Minibinder design against a Limnohabitans phosphatase-domain protein

The target is a phosphatidic acid phosphatase type 2/haloperoxidase domain-containing protein from an unclassified Limnohabitans.

Target sequence: MQQLLSKLILLGSMAVLSLQAHALDSTTRNANLVTIGLPAFAAGMSFLNDDTAGVVQLVKSEVVTLGIVEVLKSTTHEMRPNGKDDKSFPSGHAAVAFSAAQYMQMKGGWEYGVPAYLAASYVAWARVDAREHHWRDVAAGAATGMLTTYYFTDANTGRRLGMSWTGRSASLQFQQPLN

Starting minibinder sequence: STKAEIENLFLAIIFEILGITPLRRRAERIEKRDPRKSRRLRRLAREIVRTLVAHIRAFERAVPEYAREAAQ

Co-folded model of the target and the binder:
């Protein structure tokens, strides 16, 4: 059952990627999909590891992160580089993506955190490339997301030195198959 | 475009790495209890690795092409 659900999530994500390739600039499409995909991956992994407390922590982190971002956008009135509106500071995309990456790092260690931070960094760059945000906007968004997630995430639920997401991998090189 | 290709390859590589790791870890966890399912998970991971290698090679080819385009 869980394997089938994981495959369906992957296939659904790939189908959405394909459809959006025809509707949006590919950089903007990719940024939107990664911004959703990282929290979805993080939640999915916590569900598969029976870490319901972790899922609550992730949801709280994302909700509070978005609340902070919305308050700041509504009160700072910073003009975007492209002139679109005055809601430039801070970047919501960067905040959401880096919140999920921080969660993945805290729960899964470097095996998950490094690729997650790279994907979140792509989101930040894509927003600057699209001239939706200044670099200071994405840096502030990233900091907001990471700090909020650090506050709400208890790495000990579902993780003993990173072992929950990595299995019994605290000594990975000692548990390699004798093949 | 070459830029779009590099971006798509970069992200594909990242999410393939993220997809492989949990499959291998689950296969390890159930190896003694359900060896048939463990082997299926390992086969799936190997299929994704083949795709990952192909994407890395495509990325390596695309970088010089992009550099030439940017220099024009």
């Amino acid at each position: 059952m869980q394997q089938l659900l994981s495959k369906l999530i992957l296939l659904g994500s790939m189908a959405v990627l394909s459809l959006q390739a025809h509707a949006l600039d590919s950089t903007t499409r990719n940024a939107n999909l990664v911004t959703i995909g990282l929290p979805a991956f993080a939640a999915g992994m916590s569900f598969l590891n029976d870490d319901t407390a972790g899922v609550v922590q992730l949801v709280k982190s994302e909700v509070v992160t978005l609340g902070i971002v919305e308050v700041l956008k509504s009160t700072t009135h910073e003009m975007r580089p492209n002139g679109k509106d005055d809601k430039s500071f801070p970047s919501g995309h960067a905040a959401v993506a880096f919140s999920a990456a921080q969660y993945m790092q805290m729960k899964g260690g470097w095996e998950y955190g490094v690729p997650a931070y790279l994907a979140a960094s792509y989101v930040a760059w894509a927003r600057v490339d699209a001239r939706e945000h200044h670099w200071r906007d994405v840096a502030a968004g990233a900091a907001t997301g990471m700090l909020t997630t650090y506050y709400f995430t208890d790495a000990n639920t579902g993780r003993r030195l990173g072992m929950s997401w990595t299995g019994r991998s605290a000594s990975l090189q000692f548990q390699q198959p004798l093949n | 475009s070459t830029k779009a290709e590099i971006e798509n390859l970069f992200l594909a590589i990242i999410f393939e790495i993220l997809g492989i790791t949990p499959l291998r870890r689950r296969a390890e966890r159930i190896e003694k209890r359900d060896p048939r399912k463990s082997r299926r998970l390992r086969r799936l991971a190997r299929e994704i690795v083949r795709t990952l290698v192909a994407h890395i090679r495509a990325f390596e080819r695309a970088v010089p092409e992009y550099a030439r385009e940017a220099a024009q």

Every structure and binding outcome described here is a computed prediction, not a measurement.

Trial 1. With E28A, the binder is predicted to be about on par with the baseline, which at this point is the starting design. Position 28 lies in the binder's first helix, and neither glutamate nor alanine makes a lasting contact with the target there. The acidic side chain therefore appears to contribute little to the interface. The baseline keeps E28.

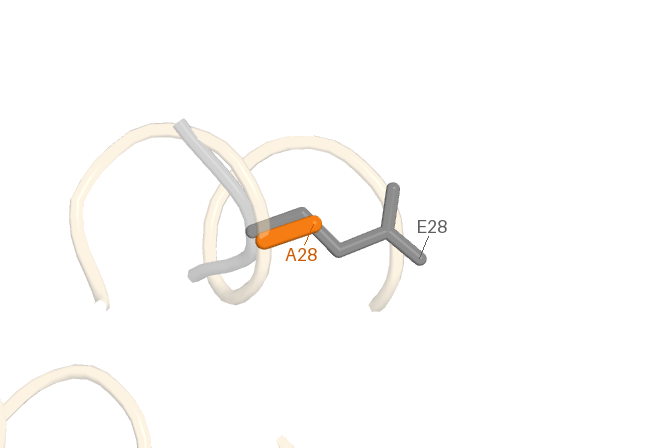
Close-up of E28A, with the old side chain gray and the new one orange; target residues, blue in the close-ups, are too distant to appear here. Throughout, dashed lines are the polar contacts of just the one model drawn; the text follows the consensus of the predictions, so the two can differ.

Trial 2. Predicted affinity after I14T stands far below that of the baseline. Binder I14, in the same helix, rests against target P115 and L118, whereas the threonine variant cannot be placed reliably on the target. Threonine keeps the branched shape of isoleucine but is smaller and carries a hydroxyl group. It probably covers this nonpolar patch less well, a loss that the starting interface seems unable to absorb. I14 stays.

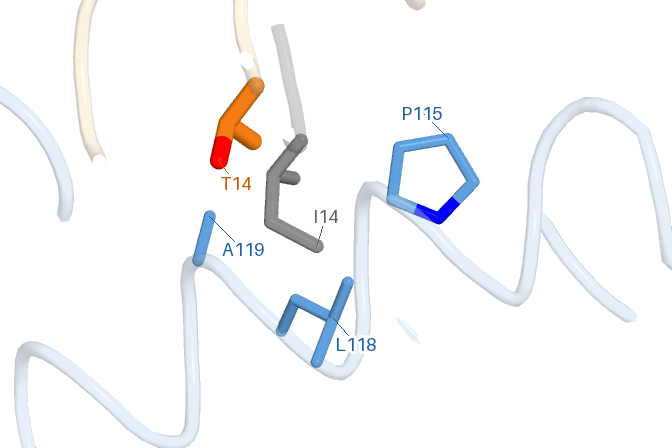
The I14T change beside target P115, L118 and A119.

Trial 3. The effect of R29K on predicted binding is detrimental. Binder R29 only grazes target S164 and G167, and lysine finds no stable partner. The binder also shifts, so that its P22 leaves target M45 and its R25 loses a hydrogen bond to the backbone of target T166. Since the positive charge is preserved, the cost may come from this rearrangement; the faint contacts of R29 alone do not explain it. The change is discarded.

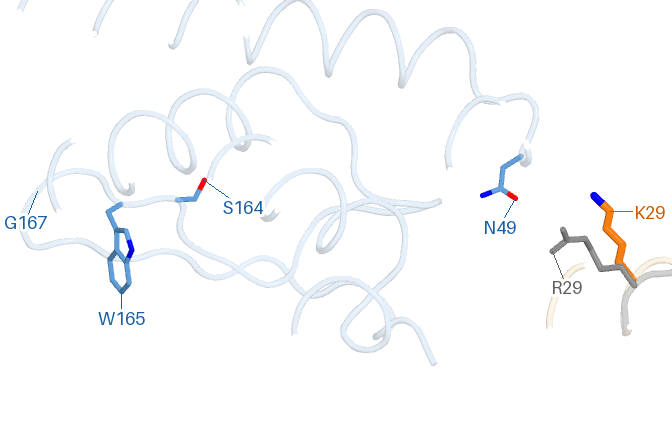
The R29K change with target N49, S164, W165 and G167.

Trial 4. For the L11W variant, the predicted strength of binding shrinks sharply. Binder L11 sits among target N30, V34 and Y122, bridging separate helices of the target. With tryptophan, no dependable binding arrangement emerges. A space that suits leucine is probably too tight for the large, rigid indole ring, even though both side chains are hydrophobic. L11 is retained.

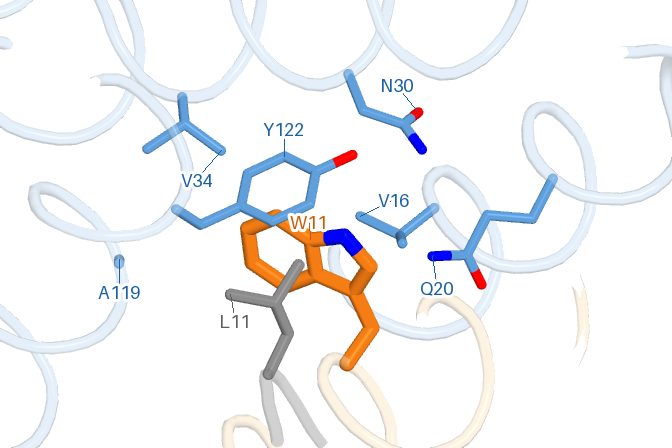
The L11W change with nearby target residues, including N30, V34, A119 and Y122.

Trial 5. With P22K, the binder is expected to hold far more loosely than the baseline. Binder P22 lies within the first helix and packs against target M45 and Y112, while the lysine variant has no well-defined position on the target. A plausible reason is that a charged amine gives up favorable interactions with water when pressed against this largely nonpolar surface. The baseline is unchanged.

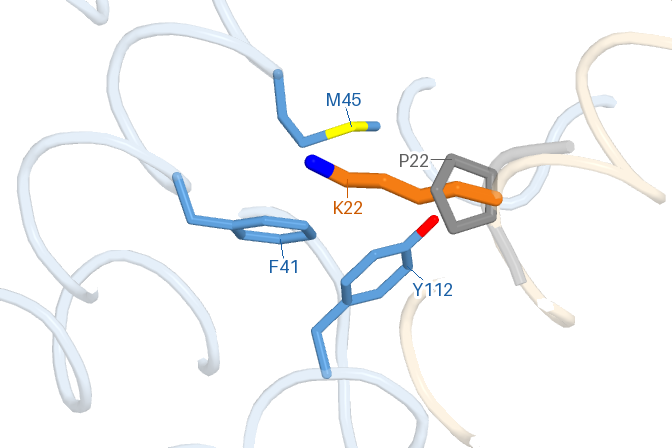
The P22K variant laid onto the earlier design's pose, with target F41, M45 and Y112.

Trial 6. Computed affinity after E7Y falls far below the baseline level. Binder E7 forms hydrogen bonds with target T27 and Y122, and its side chain lies against these residues and W125. The tyrosine variant yields no trustworthy model of the complex. Tyrosine can also form hydrogen bonds, but its bulky ring is unlikely to put the hydroxyl where the carboxylate oxygens sit. E7 stays.

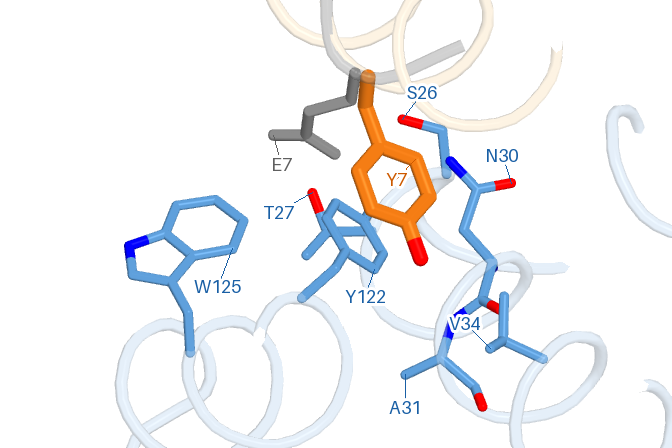
The E7Y variant overlaid on the earlier design's pose, with target residues including T27, N30, Y122 and W125.

Trial 7. The effect of F10M on modelled binding is strongly detrimental. The ring of binder F10 lies against target L118 and Y122. Methionine maintains no contact with the target, and the binder moves from its earlier position. The flat, rigid ring appears to supply a packing surface that a flexible chain does not reproduce, so hydrophobic character alone seems insufficient here. F10 is retained.

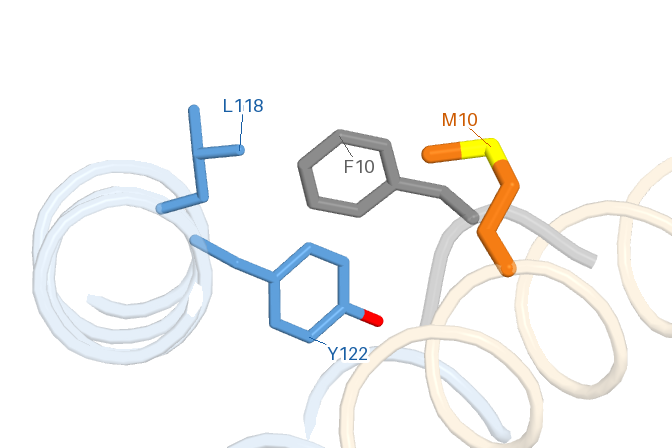
The F10M change beside target L118 and Y122.

Trial 8. For the F15Y variant, the computed strength of binding drops steeply. Binder F15 contacts target V34, and with tyrosine the placement of the binder becomes uncertain. The side chains differ only by a hydroxyl at the tip of the ring. That group may be pushed into nonpolar surroundings where it lacks room or a hydrogen-bonding partner. The baseline keeps F15.

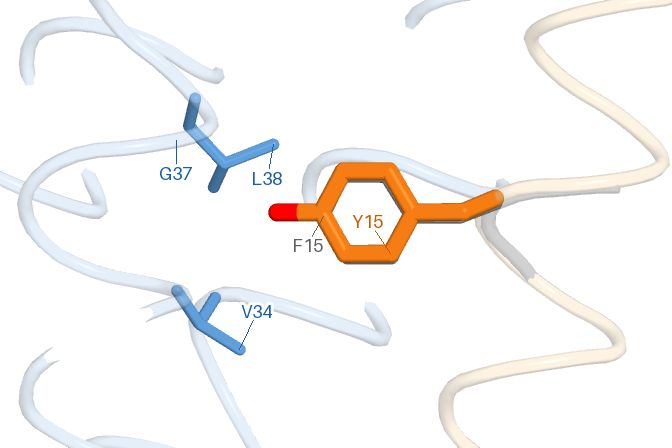
The F15Y change with target V34, G37 and L38.

Trial 9. With L18W, binding is predicted to be much looser than in the baseline. Binder L18 nestles in a hydrophobic pocket formed by target F41, M104, Y112 and P115. The tryptophan variant does not settle into a reliable pose. As at binder position 11, leucine probably fills the available space already, leaving little room for a larger side chain. The change is discarded.

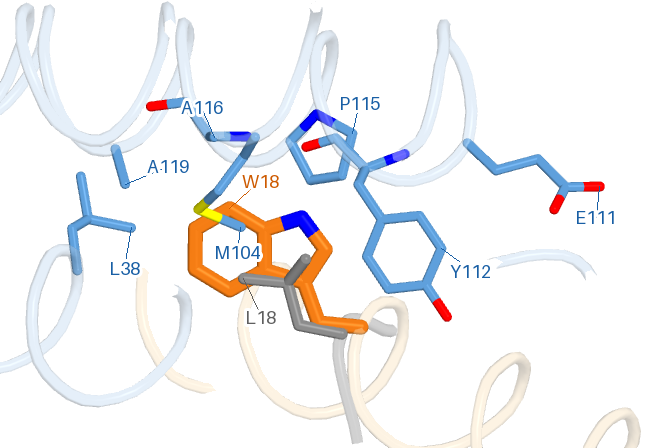
The L18W variant laid onto the earlier design's pose, with target residues including L38, M104, Y112 and P115.

Trial 10. Predicted affinity after E7A stands far below that of the baseline. The methyl side chain of alanine cannot form the hydrogen bonds that binder E7 makes with target T27 and Y122, and it offers little surface to target W125. No convincing bound arrangement is found. Taken with E7Y, this suggests that avoiding bulk is not enough and that the interactions of glutamate itself matter. E7 stays.

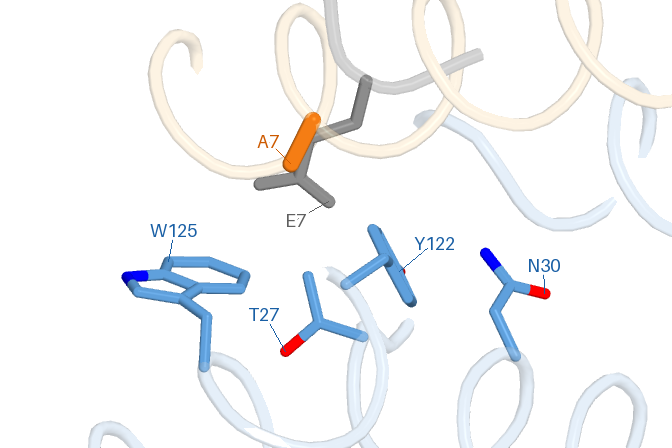
The E7A change with target T27, N30, Y122 and W125.

Trial 11. The effect of E7Q on computed binding is severely detrimental. Glutamine nearly matches the size and shape of binder E7, yet the variant cannot be positioned with confidence. Its amide removes the negative charge and replaces an accepting oxygen with a hydrogen-bond donor. The bonds to target T27 and Y122 may therefore depend on the carboxylate specifically. The baseline is unchanged.

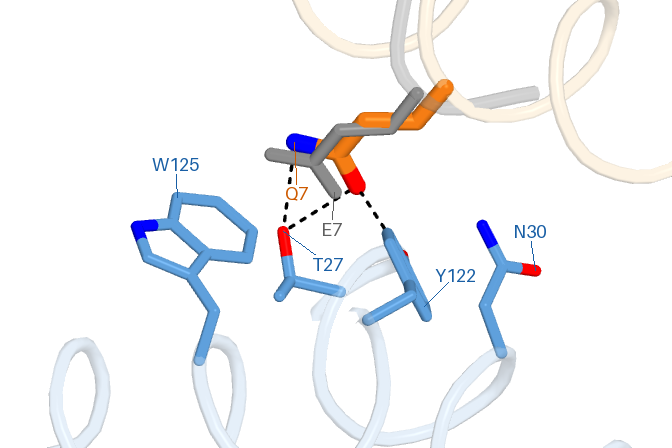
The E7Q change beside target T27, N30, Y122 and W125.

Trial 12. For the G19F variant, the predicted strength of binding grows. Binder G19, in the first helix, has no side chain and no lasting contact with the target. Phenylalanine reaches target F41, and the pose of the binder adjusts. The gain plausibly comes from burying aromatic surface at a previously unused position, although replacing a flexible glycine may also steady the helix. G19F is carried forward into the baseline.

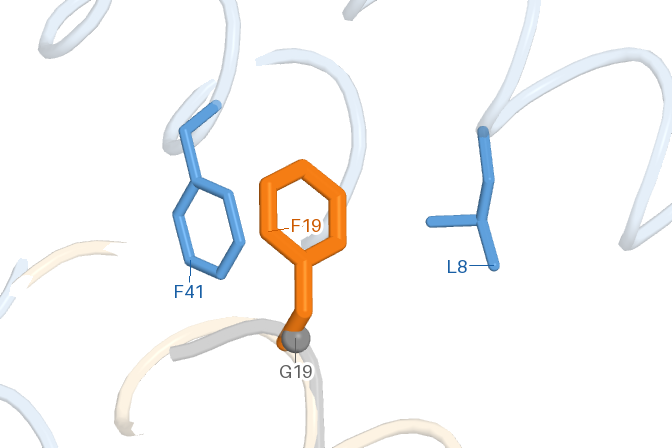
The G19F change with target L8 and F41.

Trial 13. With E7R, the binder is expected to be far looser than the baseline, which now carries F19. Where binder E7 bonds to target T27 and Y122, arginine leaves the complex without a dependable structure. It is longer than glutamate, opposite in charge, and donates hydrogen bonds instead of accepting them. Any of these differences could conflict with a site that appears suited to a carboxylate. E7 is retained.

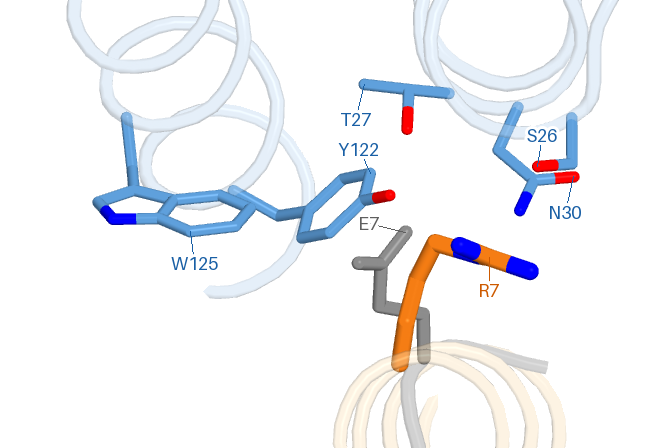
The E7R change with target S26, T27, N30, Y122 and W125.

Trial 14. Modelled affinity after P22M stands above that of the baseline. Binder P22 contacts target M45 and Y112; methionine keeps Y112 and exchanges M45 for F41 and L48. Nearby, binder R25 gains a hydrogen bond to the backbone of target G108 and packs against Y112, while giving up its packing against T166. Binder R26 gains a hydrogen bond to the backbone of target L48. A long, uncharged side chain probably suits this nonpolar patch, and removing proline may make the helix more regular. Proline removal alone seems insufficient, given the result of P22K on the starting design. P22M joins G19F in the baseline.

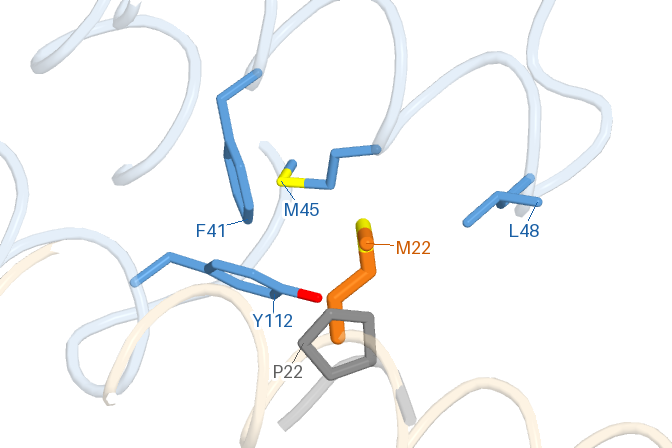
The P22M change among target F41, M45, L48 and Y112.

Trial 15. The effect of E7I on predicted binding is strongly detrimental. Isoleucine still touches target Y122, but the hydrogen bonds of binder E7 and its packing against target T27 and W125 are gone. The binder shifts: its K3 loses both the salt bridge to target D129 and the contact with W125, and its F10 leaves target L118. Glutamate thus appears to help align this end of the helix, a role that a hydrophobic replacement does not fill. The change is discarded.

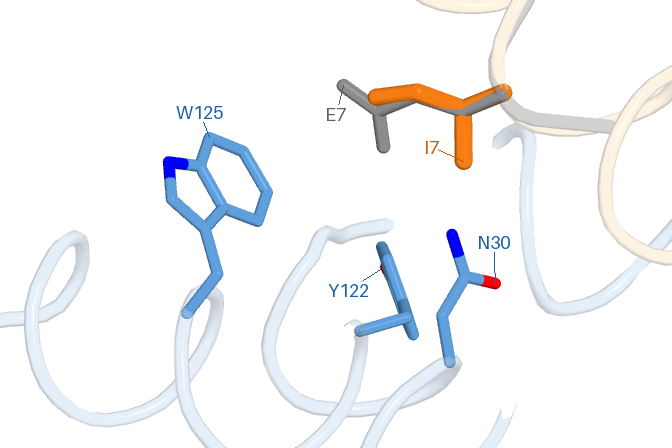
The E7I change with the old binder laid onto the new pose, beside target N30, Y122 and W125.

Trial 16. Predicted affinity after I14T, now made alongside F19 and M22, stands roughly level with that of the baseline. Binder I14 contacts target P115 and L118, and threonine keeps only L118. The same change carries a large penalty in trial 2, so its cost depends on the rest of the binder. The packing added by F19 and M22 may make the interface less reliant on position 14, though their separate contributions to this tolerance are not isolated. The baseline keeps I14.

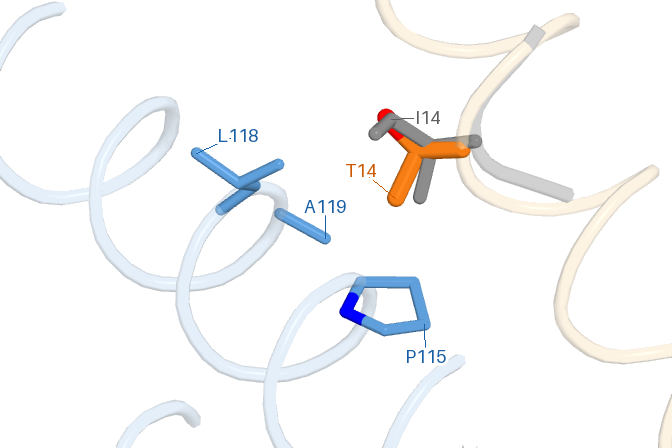
The I14T change with target P115, L118 and A119 alongside.

Trial 17. For the E28A variant of the current baseline, the computed strength of binding persists at about the same level. As in trial 1, neither side chain at binder position 28 engages the target in a sustained way, which is consistent with a position outside the interface. The change is not carried forward.

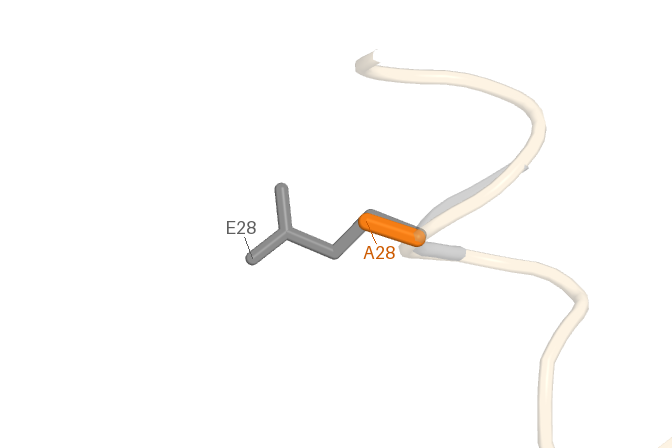
The E28A change with the old binder laid onto the new pose and no target residue near enough to draw.

The best design overall is G19F/P22M. It is predicted to bind far better than the starting design, and its interface is modelled with confidence.

Final sequence: STKAEIENLFLAIIFEILFITMLRRRAERIEKRDPRKSRRLRRLAREIVRTLVAHIRAFERAVPEYAREAAQ

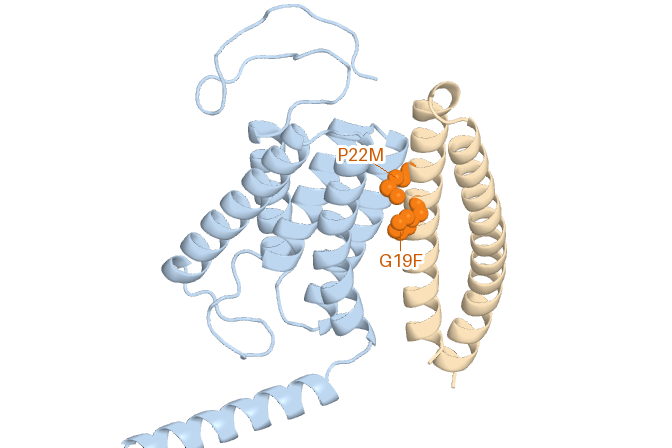
The whole final complex, with the target pale blue, the binder pale orange and the side chains changed by G19F/P22M as orange spheres.

Against this target, the predictions favor a helix with a closely fitted hydrophobic face and polar contacts at either end. At the N-terminal end, binder position 7 favors glutamate, which bonds to target T27 and Y122; tyrosine, alanine, glutamine, arginine and isoleucine all greatly weaken predicted binding. Beside it, binder K3 pairs with target D129 and binder N8 bonds to target N30, although no trial varies these residues.

In the middle of the face, the predictions favor phenylalanine at binder positions 10 and 15 and leucine at 11 and 18. Together these cover target residues including V34, L38, F41, M104, Y112, P115, L118 and Y122. Isoleucine is the safer choice at binder position 14, where threonine is tolerated only in the improved design. The predicted gains come from extending this face, with phenylalanine at position 19 against target F41 and methionine at position 22 against target F41, L48 and Y112.

At the far end of the final model, binder R25 forms a salt bridge with target E111 and bonds to the backbone of G108, binder R26 bonds to the backbone of target L48, and binder R29 bonds to target N49. Of these arginines only R29 is varied, and it is preferred to lysine in the starting design. Binder position 28 accepts glutamate or alanine. The predictions argue against replacing the carboxylate at position 7, trading the ring at 10 for methionine, enlarging 11 or 18 to tryptophan, adding a hydroxyl at 15, or placing lysine at 22.